# Nanobody variants against a Methanothrix PepSY domain-containing protein

Target, a PepSY domain-containing protein from Methanothrix (possibly a single domain of it): MDAKGAAMAAKKYFQDTKSIIKFIFETISVKRDGDNWEVICLVQDLFEDAGKEFKVIVDSEGAILDVERLSQIPC

Starting nanobody, numbered sequentially along the chain: QVQLVESGGGLVQAGGSLRLSCAASGRTDGILAMGWYRQAPGKQRELVAAIFNSGSTEYGDFVKGRFTISRGNAKNTVYLQMNSLSVEDTAVYYCAAQVRQPAPYSPAGFYYKTYWGQGTQVTVSS

A model of the two together, with the target as the first chain:
């Protein structure tokens, strides 16, 4: 799996979780984390002012190992 | 700052049509999406339609193909064509624009702020 694949796996996690809610997904960074990938992203519901930042850990096969909410923008 | 002005609302009989317009002015170069929300008395606001810079569109489930959102030639104006109206479509319709804003000290460096118009009344009589 490459960095783009990891970002797409993170996006799919939010798509599956928010199935009826429309949202914006922005990849901020994707870095290797040992054998895994760390994806930092912004997730913001359409026409909502609050964006939420997440750290998502993706394994080499695209499985989501962890999802941590980092912050809400604006704070 | 972005300002939004709606027009085209009014009274219409069930089965009829209306076309809403919304013009954006001000700092419009960061607009990601424009669209429409509606709110009837005693109900929560609900998404009617949205159009993105890409041309992609989204509609609320209740629309069921009756409404069409489109963008004008200048791209700062959006239209909502509403057909086959029923009394359940009676509401105040608000134009919205979601605009990229700086967010220093965050990992993203930006987020999207929503600007709203004043609303235009649509009343459907039976």
């Amino acid at each position: 799996m490459d960095a783009k694949g990891a970002a797409m796996a993170a996006k799919k996690y939010f798509q599956d979780t928010k199935s009826i809610i429309k949202f914006i997904f922005e990849t901020i960074s994707v870095k290797r984390d040992g054998d895994n990938w760390e994806v930092i992203c912004l997730v913001q519901d359409l026409f909502e002012d609050a964006g939420k930042e997440f750290k998502v850990i993706v394994d080499s096969e695209g499985a989501i190992l962890d999802v941590e909410r980092l912050s809400q923008i604006p704070c | 700052q972005v300002q939004l002005v709606e027009s085209g609302g009014g009274l219409v009989q069930a089965g009829g049509s209306l076309r809403l317009s919304c013009a954006a002015s001000g700092r419009t170069d960061g607009i990601l999406a424009m669209g429409w929300y509606r709110q009837a008395p005693g109900k929560q606001r609900e998404l009617v339609a949205a159009i993105f810079n890409s041309g992609s569109t989204e509609y609320g489930d209740f629309v069921k193909g009756r409404f069409t959102i489109s963008r004008g030639n200048a791209k700062n104006t959006v239209y909502l064509q509403m057909n086959s109206l029923s009394v359940e479509d009676t509401a105040v319709y608000y134009c919205a624009a979601q605009v990229r804003q700086p967010a220093p000290y965050s990992p993203a460096g930006f987020y999207y702020k929503t600007y709203w118009g004043q609303g235009t009344q649509v009343t459907v009589s039976s």

None of these binders has been made or assayed, and all structures and binding effects are computed predictions.

## CDR3 and CDR1 around target Asp49 and Ile24

Tyr111Trp, in CDR3, gives a better predicted binder than the starting nanobody. Like the tyrosine, the tryptophan lies against target Asp49, Ile73 and Pro74, and its larger ring probably covers this patch more fully. Nearby, binder Ala103 gains a contact with target Ile73 and binder Lys113 forms a salt bridge with target Asp49, either of which may contribute. This mutant becomes the incumbent, the design on which further edits are made and against which they are judged.

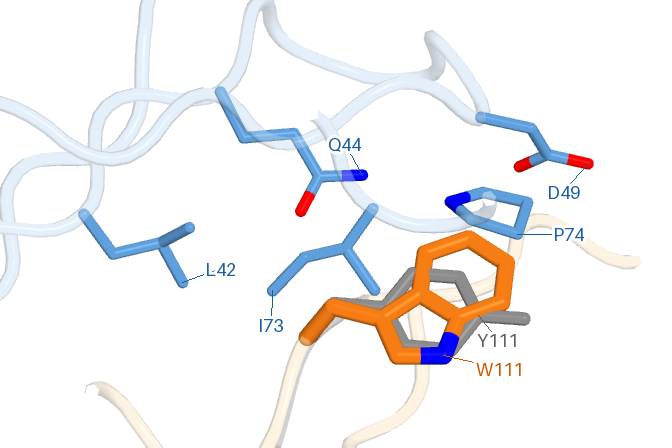
Tyr111Trp, with the old side chain in gray, the new one in orange, and target residues, including Asp49, Ile73 and Pro74, in blue. These views use one predicted model apiece and draw its polar contacts as dashes; only those that persist from model to model count as bonds in the text.

With Thr114Lys, the modelled interaction gets much weaker. In the incumbent, this CDR3 threonine rests against target Phe47, hydrogen-bonds to that residue's backbone, and bonds to target Asp49 through both its side chain and its main chain. The mutant has no reliable placement on the target. Although lysine could in principle pair with the aspartate, it is probably too long to reproduce these short-range bonds.

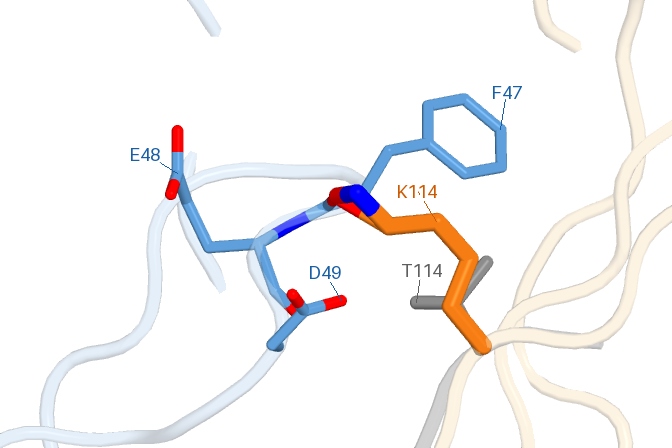
Thr114Lys beside target Phe47, Glu48 and Asp49.

The CDR1 mutant Leu32Ile is a poorer predicted binder than the incumbent. Leucine makes a hydrophobic contact with target Ile24, whereas the isoleucine's contacts are uncertain because the complex is not modelled with confidence. The two side chains are isomers, so shape is the likely cause: isoleucine branches closer to the backbone and may fit less comfortably.

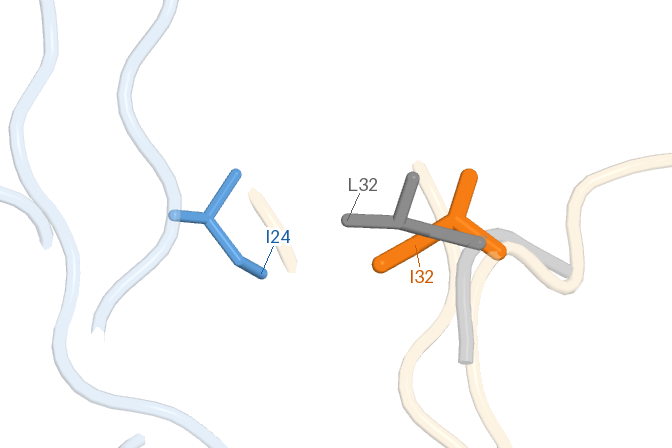
Leu32Ile next to target Ile24.

Trp111Phe weakens the modelled interaction, so tryptophan is retained. Phenylalanine still meets target Ile73 and Pro74 but no longer reaches target Asp49. Tryptophan is now favored over both single-ring aromatics, which suggests that the breadth of the indole matters at this CDR3 position.

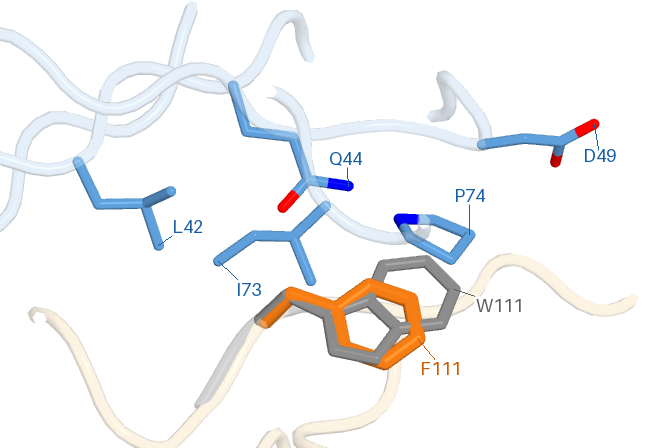
Trp111Phe among target Leu42, Gln44, Asp49, Ile73 and Pro74.

At the next CDR3 position, Tyr112Thr yields a far poorer predicted binder. The incumbent's tyrosine sits against target Ile24, Leu42 and Gln44, with hydrogen bonds from its hydroxyl to target Glu26 and from its backbone to Gln44. No dependable complex emerges for the mutant. Threonine also carries a hydroxyl, but presumably can neither reach the glutamate nor cover the surface under the ring.

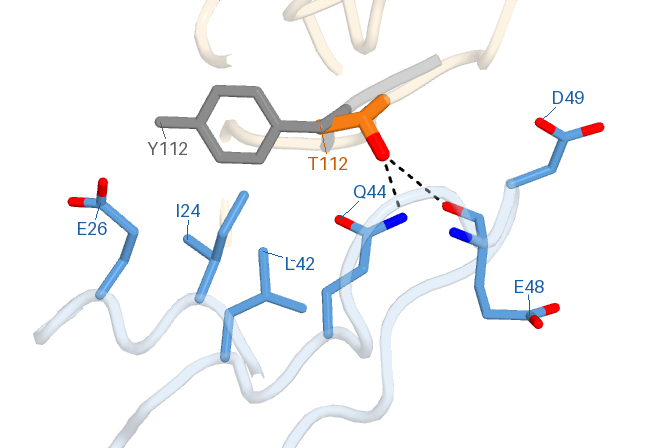
Tyr112Thr with target residues including Ile24, Glu26, Leu42 and Gln44.

## CDR3 near target Glu53 and Phe47

The modelled interaction becomes far weaker with Ser106Arg. In the incumbent, the serine hydrogen-bonds to target Glu53 and touches target Ile73; where the arginine would settle is unclear. A nearby glutamate might seem to invite a positive charge, but there may be room here only for a short side chain.

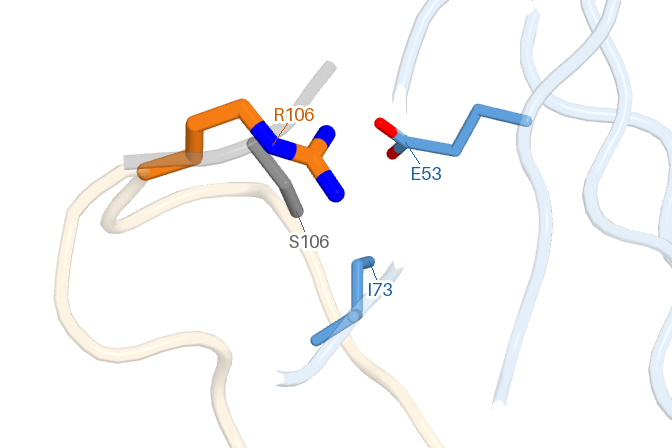
Ser106Arg superimposed on the incumbent's pose, near target Glu53 and Ile73.

Ala96Tyr, at the base of CDR3, makes a much poorer predicted binder. The alanine surrounds target Phe47 together with binder residues such as Ala33, Tyr37, Leu47 and Ala50. The mutant cannot be positioned with confidence, but a tyrosine would plausibly take up the space that the target's ring needs.

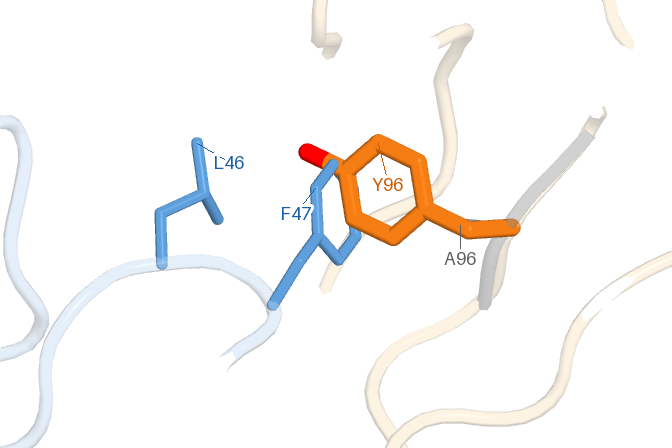
Ala96Tyr overlaid on the incumbent's pose, with target Leu46 and Phe47.

Ala108Arg sharply weakens the modelled interaction. The alanine's methyl group meets target Ile28 while its backbone hydrogen-bonds to target Glu53. The mutant's binding geometry is unresolved. With the loop so close to the target, a long, charged side chain probably cannot replace the methyl without disturbing both contacts.

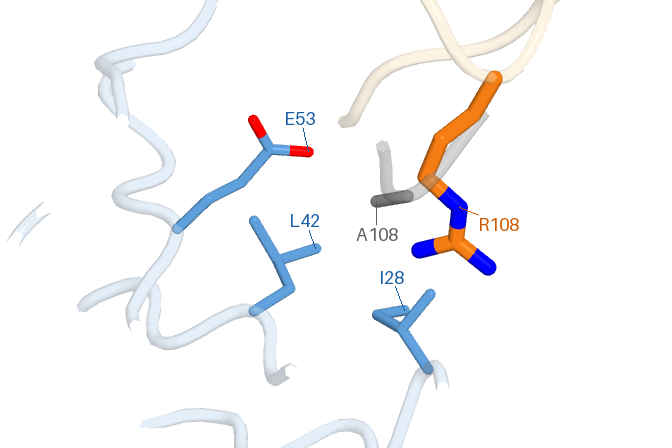
Ala108Arg placed on the incumbent's pose, beside target Ile28, Leu42 and Glu53.

The Pro107Asp mutant is a far poorer predicted binder. Proline rests against target Glu53, and its replacement leaves no trustworthy model of the complex. Repulsion between the new carboxylate and the glutamate is a reasonable explanation, as is the loss of nonpolar surface.

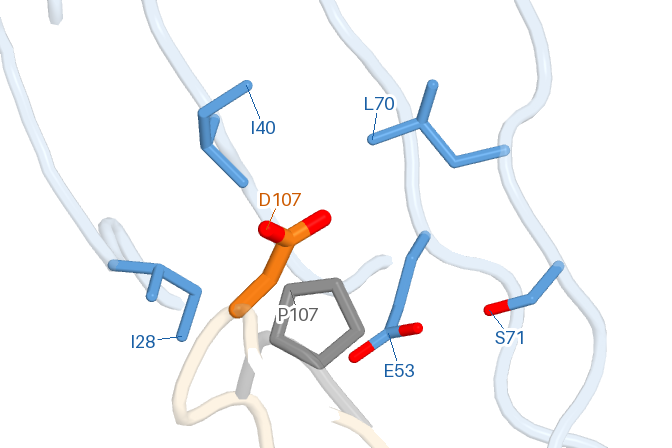
Pro107Asp mapped onto the incumbent's pose, with target residues including Ile40, Glu53 and Leu70.

Thr114Tyr leaves the modelled interaction much weaker. It removes the threonine hydroxyl that bonds to target Asp49 and the backbone of target Phe47, and no convincing bound arrangement results. Tyrosine holds its own hydroxyl at the far end of a rigid ring, so, like lysine, it probably overshoots these partners.

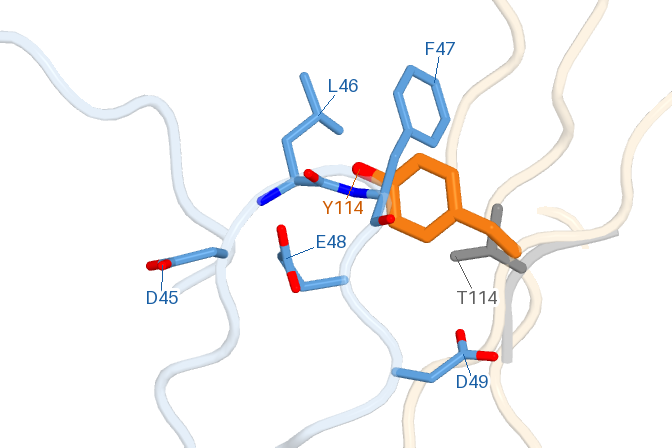
Tyr114 of the Thr114Tyr mutant set on the incumbent's pose, alongside target Asp45 through Asp49.

Ser106Pro gives a poorer predicted binder, though the loss is smaller than with arginine. Proline only grazes target Glu53, giving up both the serine's hydrogen bond to it and the contact with target Ile73. Binder Pro107 gains a contact with target Ile40, but the salt bridge from binder Lys113 to target Asp49 disappears. A compact residue seems easier to accommodate here, although proline's constrained backbone may shift the loop.

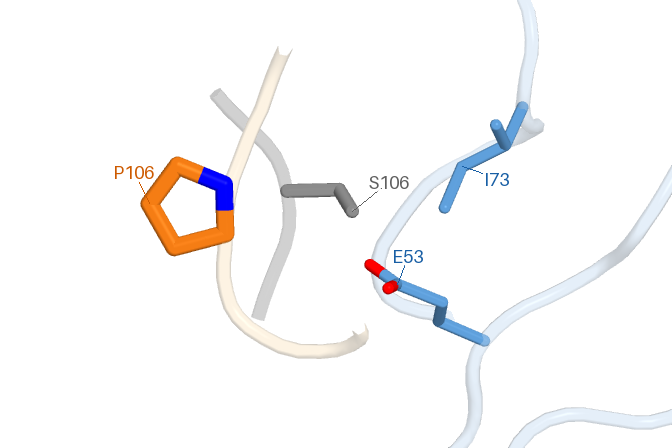
Ser106Pro near target Glu53 and Ile73.

With Ala108Gly, the modelled interaction is far weaker than the incumbent's. Glycine could still offer a backbone hydrogen bond to target Glu53, but it lacks the methyl that meets target Ile28, and the mutant finds no well-defined position. Added flexibility may also unsettle the loop. Taken with the arginine result, this suggests a need for a small nonpolar side chain.

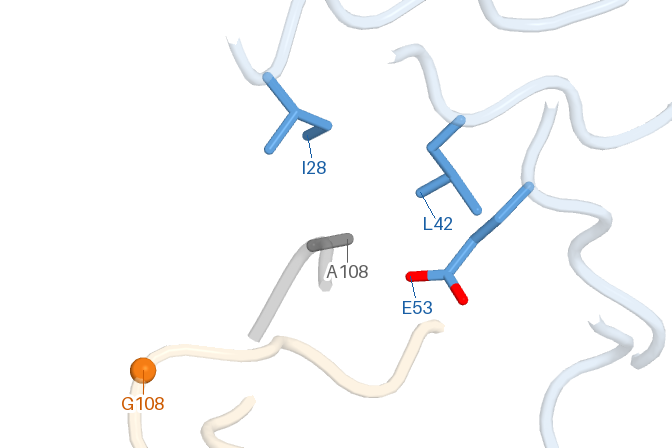
Ala108Gly superimposed on the incumbent's pose, with target Ile28, Leu42 and Glu53.

## The surface facing target Ile24 and Phe47

In CDR1, Leu32Thr produces a much poorer predicted binder. Whether anything replaces the leucine's contact with target Ile24 cannot be read from the uncertain model. Threonine shares isoleucine's early branching and is also smaller and more polar, which may be why it costs more.

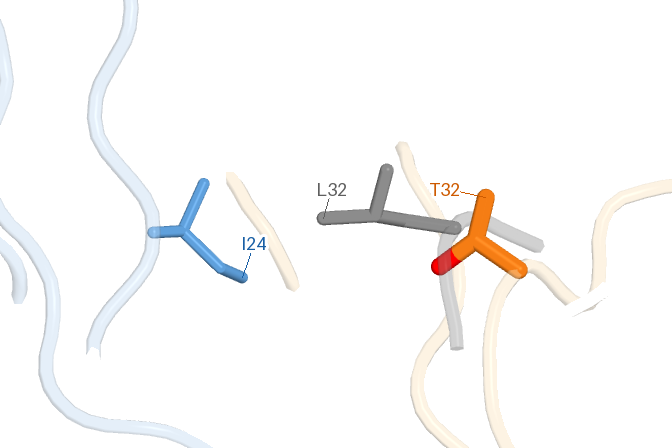
Leu32Thr beside target Ile24.

The CDR2 edit Ala50Tyr greatly weakens the modelled interaction. This alanine lines the hollow that receives target Phe47, and the mutant has no reliable bound structure. As at binder position 96, a large ring probably obstructs a space that alanine leaves open.

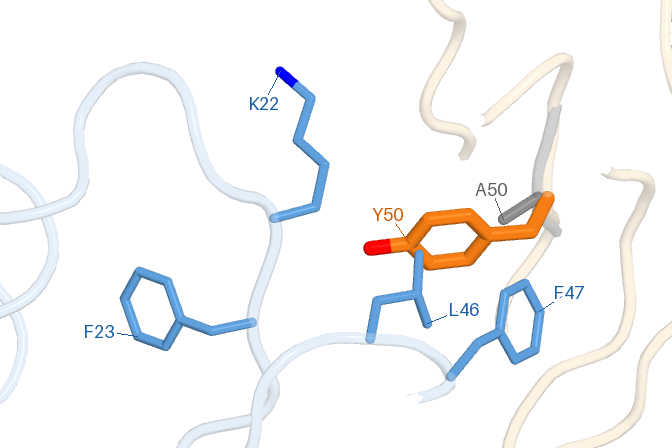
Ala50Tyr overlaid on the incumbent's pose, with target Lys22, Phe23, Leu46 and Phe47.

Back in CDR3, Thr114Leu is a far poorer predicted binder. Leucine might suit the ring of target Phe47, but it cannot make the threonine's side-chain hydrogen bonds to that residue's backbone or to target Asp49. Its actual contacts remain uncertain. Lysine, tyrosine and leucine are all larger than threonine, so crowding and lost hydrogen bonding cannot be separated as causes.

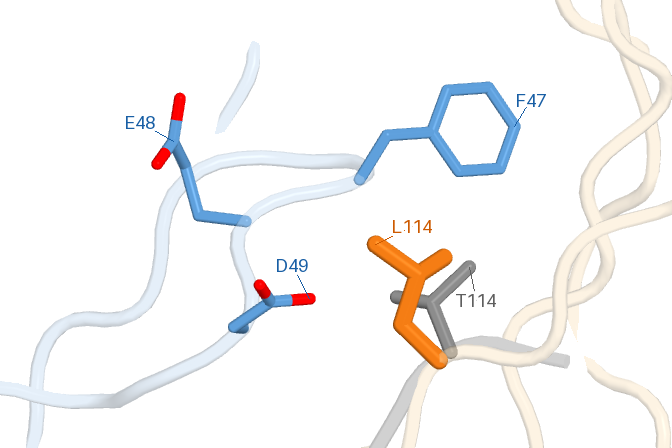
Thr114Leu next to target Phe47, Glu48 and Asp49.

## The middle of CDR3, beside target Ile73 and Glu53

The modelled interaction gets much weaker with Ala103Phe. The incumbent's alanine touches target Ile73, while the phenylalanine mutant cannot be confidently placed. That modest contact does not explain so large a loss, although the ring may crowd the target or alter the loop's shape.

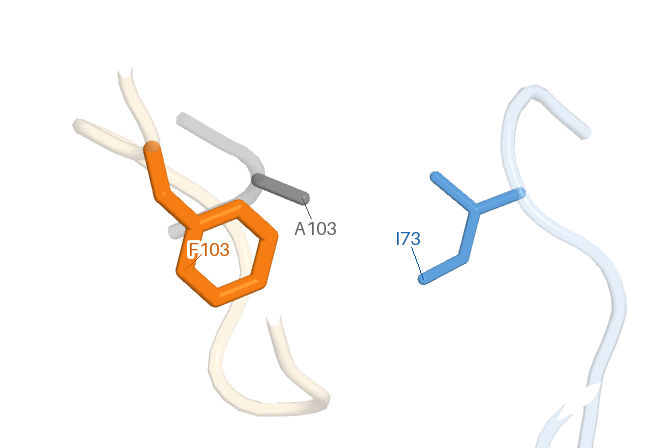
Ala103Phe placed on the incumbent's pose, near target Ile73.

Pro107Ile gives a far better predicted binder and becomes the incumbent. Isoleucine keeps the contact with target Glu53, adds a backbone hydrogen bond to it, and reaches target Leu70. Proline has no amide hydrogen to donate, so the gain plausibly combines a newly available donor with extra hydrophobic contact. Aspartate also supplies that donor, but its charge presumably outweighs any benefit. The improvement comes even though binder Ala103 loses its contact with target Ile73 and binder Thr114 loses its bond to the backbone of target Phe47.

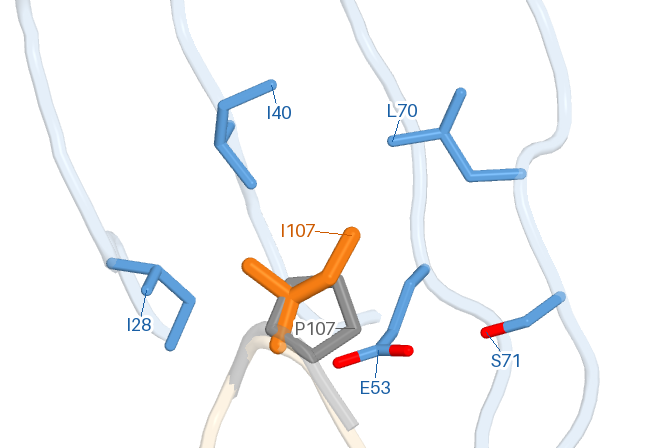
Pro107Ile among target Ile28, Ile40, Glu53, Leu70 and Ser71.

## The interface as a whole

The best design in the series is Pro107Ile + Tyr111Trp, a far better predicted binder than the starting nanobody. Its interface is modelled with moderate confidence.

Its sequence is: QVQLVESGGGLVQAGGSLRLSCAASGRTDGILAMGWYRQAPGKQRELVAAIFNSGSTEYGDFVKGRFTISRGNAKNTVYLQMNSLSVEDTAVYYCAAQVRQPAPYSIAGFWYKTYWGQGTQVTVSS

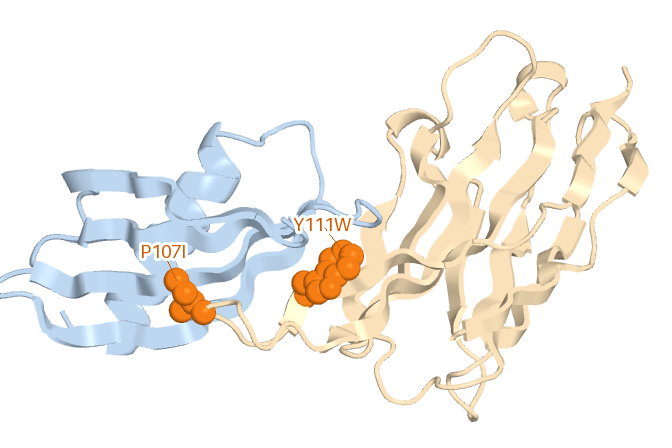
The whole final complex, with the target in pale blue, the binder in pale orange, and the side chains introduced by Pro107Ile + Tyr111Trp as orange spheres.

The predictions favor a binder that leaves a largely nonpolar hollow for target Phe47. In the final model, binder Ala33, Tyr37, Leu47, Ala50, Ala96, Gln98, Thr114 and Trp116 surround that residue, and Gln98 also hydrogen-bonds to the target backbone. Alanine is preferred to tyrosine at binder positions 50 and 96. Position 114 favors threonine, whose short polar side chain bonds to target Asp49, and position 32 favors leucine against target Ile24.

Along the rest of CDR3, the predictions favor small residues at positions 103, 106 and 108, and a hydrophobic residue with a free backbone amide at 107, so that both 107 and 108 can bond to target Glu53. Large aromatics suit the positions that follow: tryptophan at 111 over target Asp49, Ile73 and Pro74, and tyrosine at 112 reaching target Glu26. Binder Phe52 and Phe110 add further packing, and binder Glu58 pairs with target Lys22, but no mutant tests these contacts.

The changes to avoid, according to the predictions, are added bulk at the small positions or at 114, a negative charge at 107, proline at 106, early-branching side chains at 32, and trimming the side chains at 108, 111 or 112. Long basic residues at 106, 108 and 114 are also disfavored despite their acidic neighbors on the target, which appear better served at these sites by backbone amides and short hydroxyl side chains.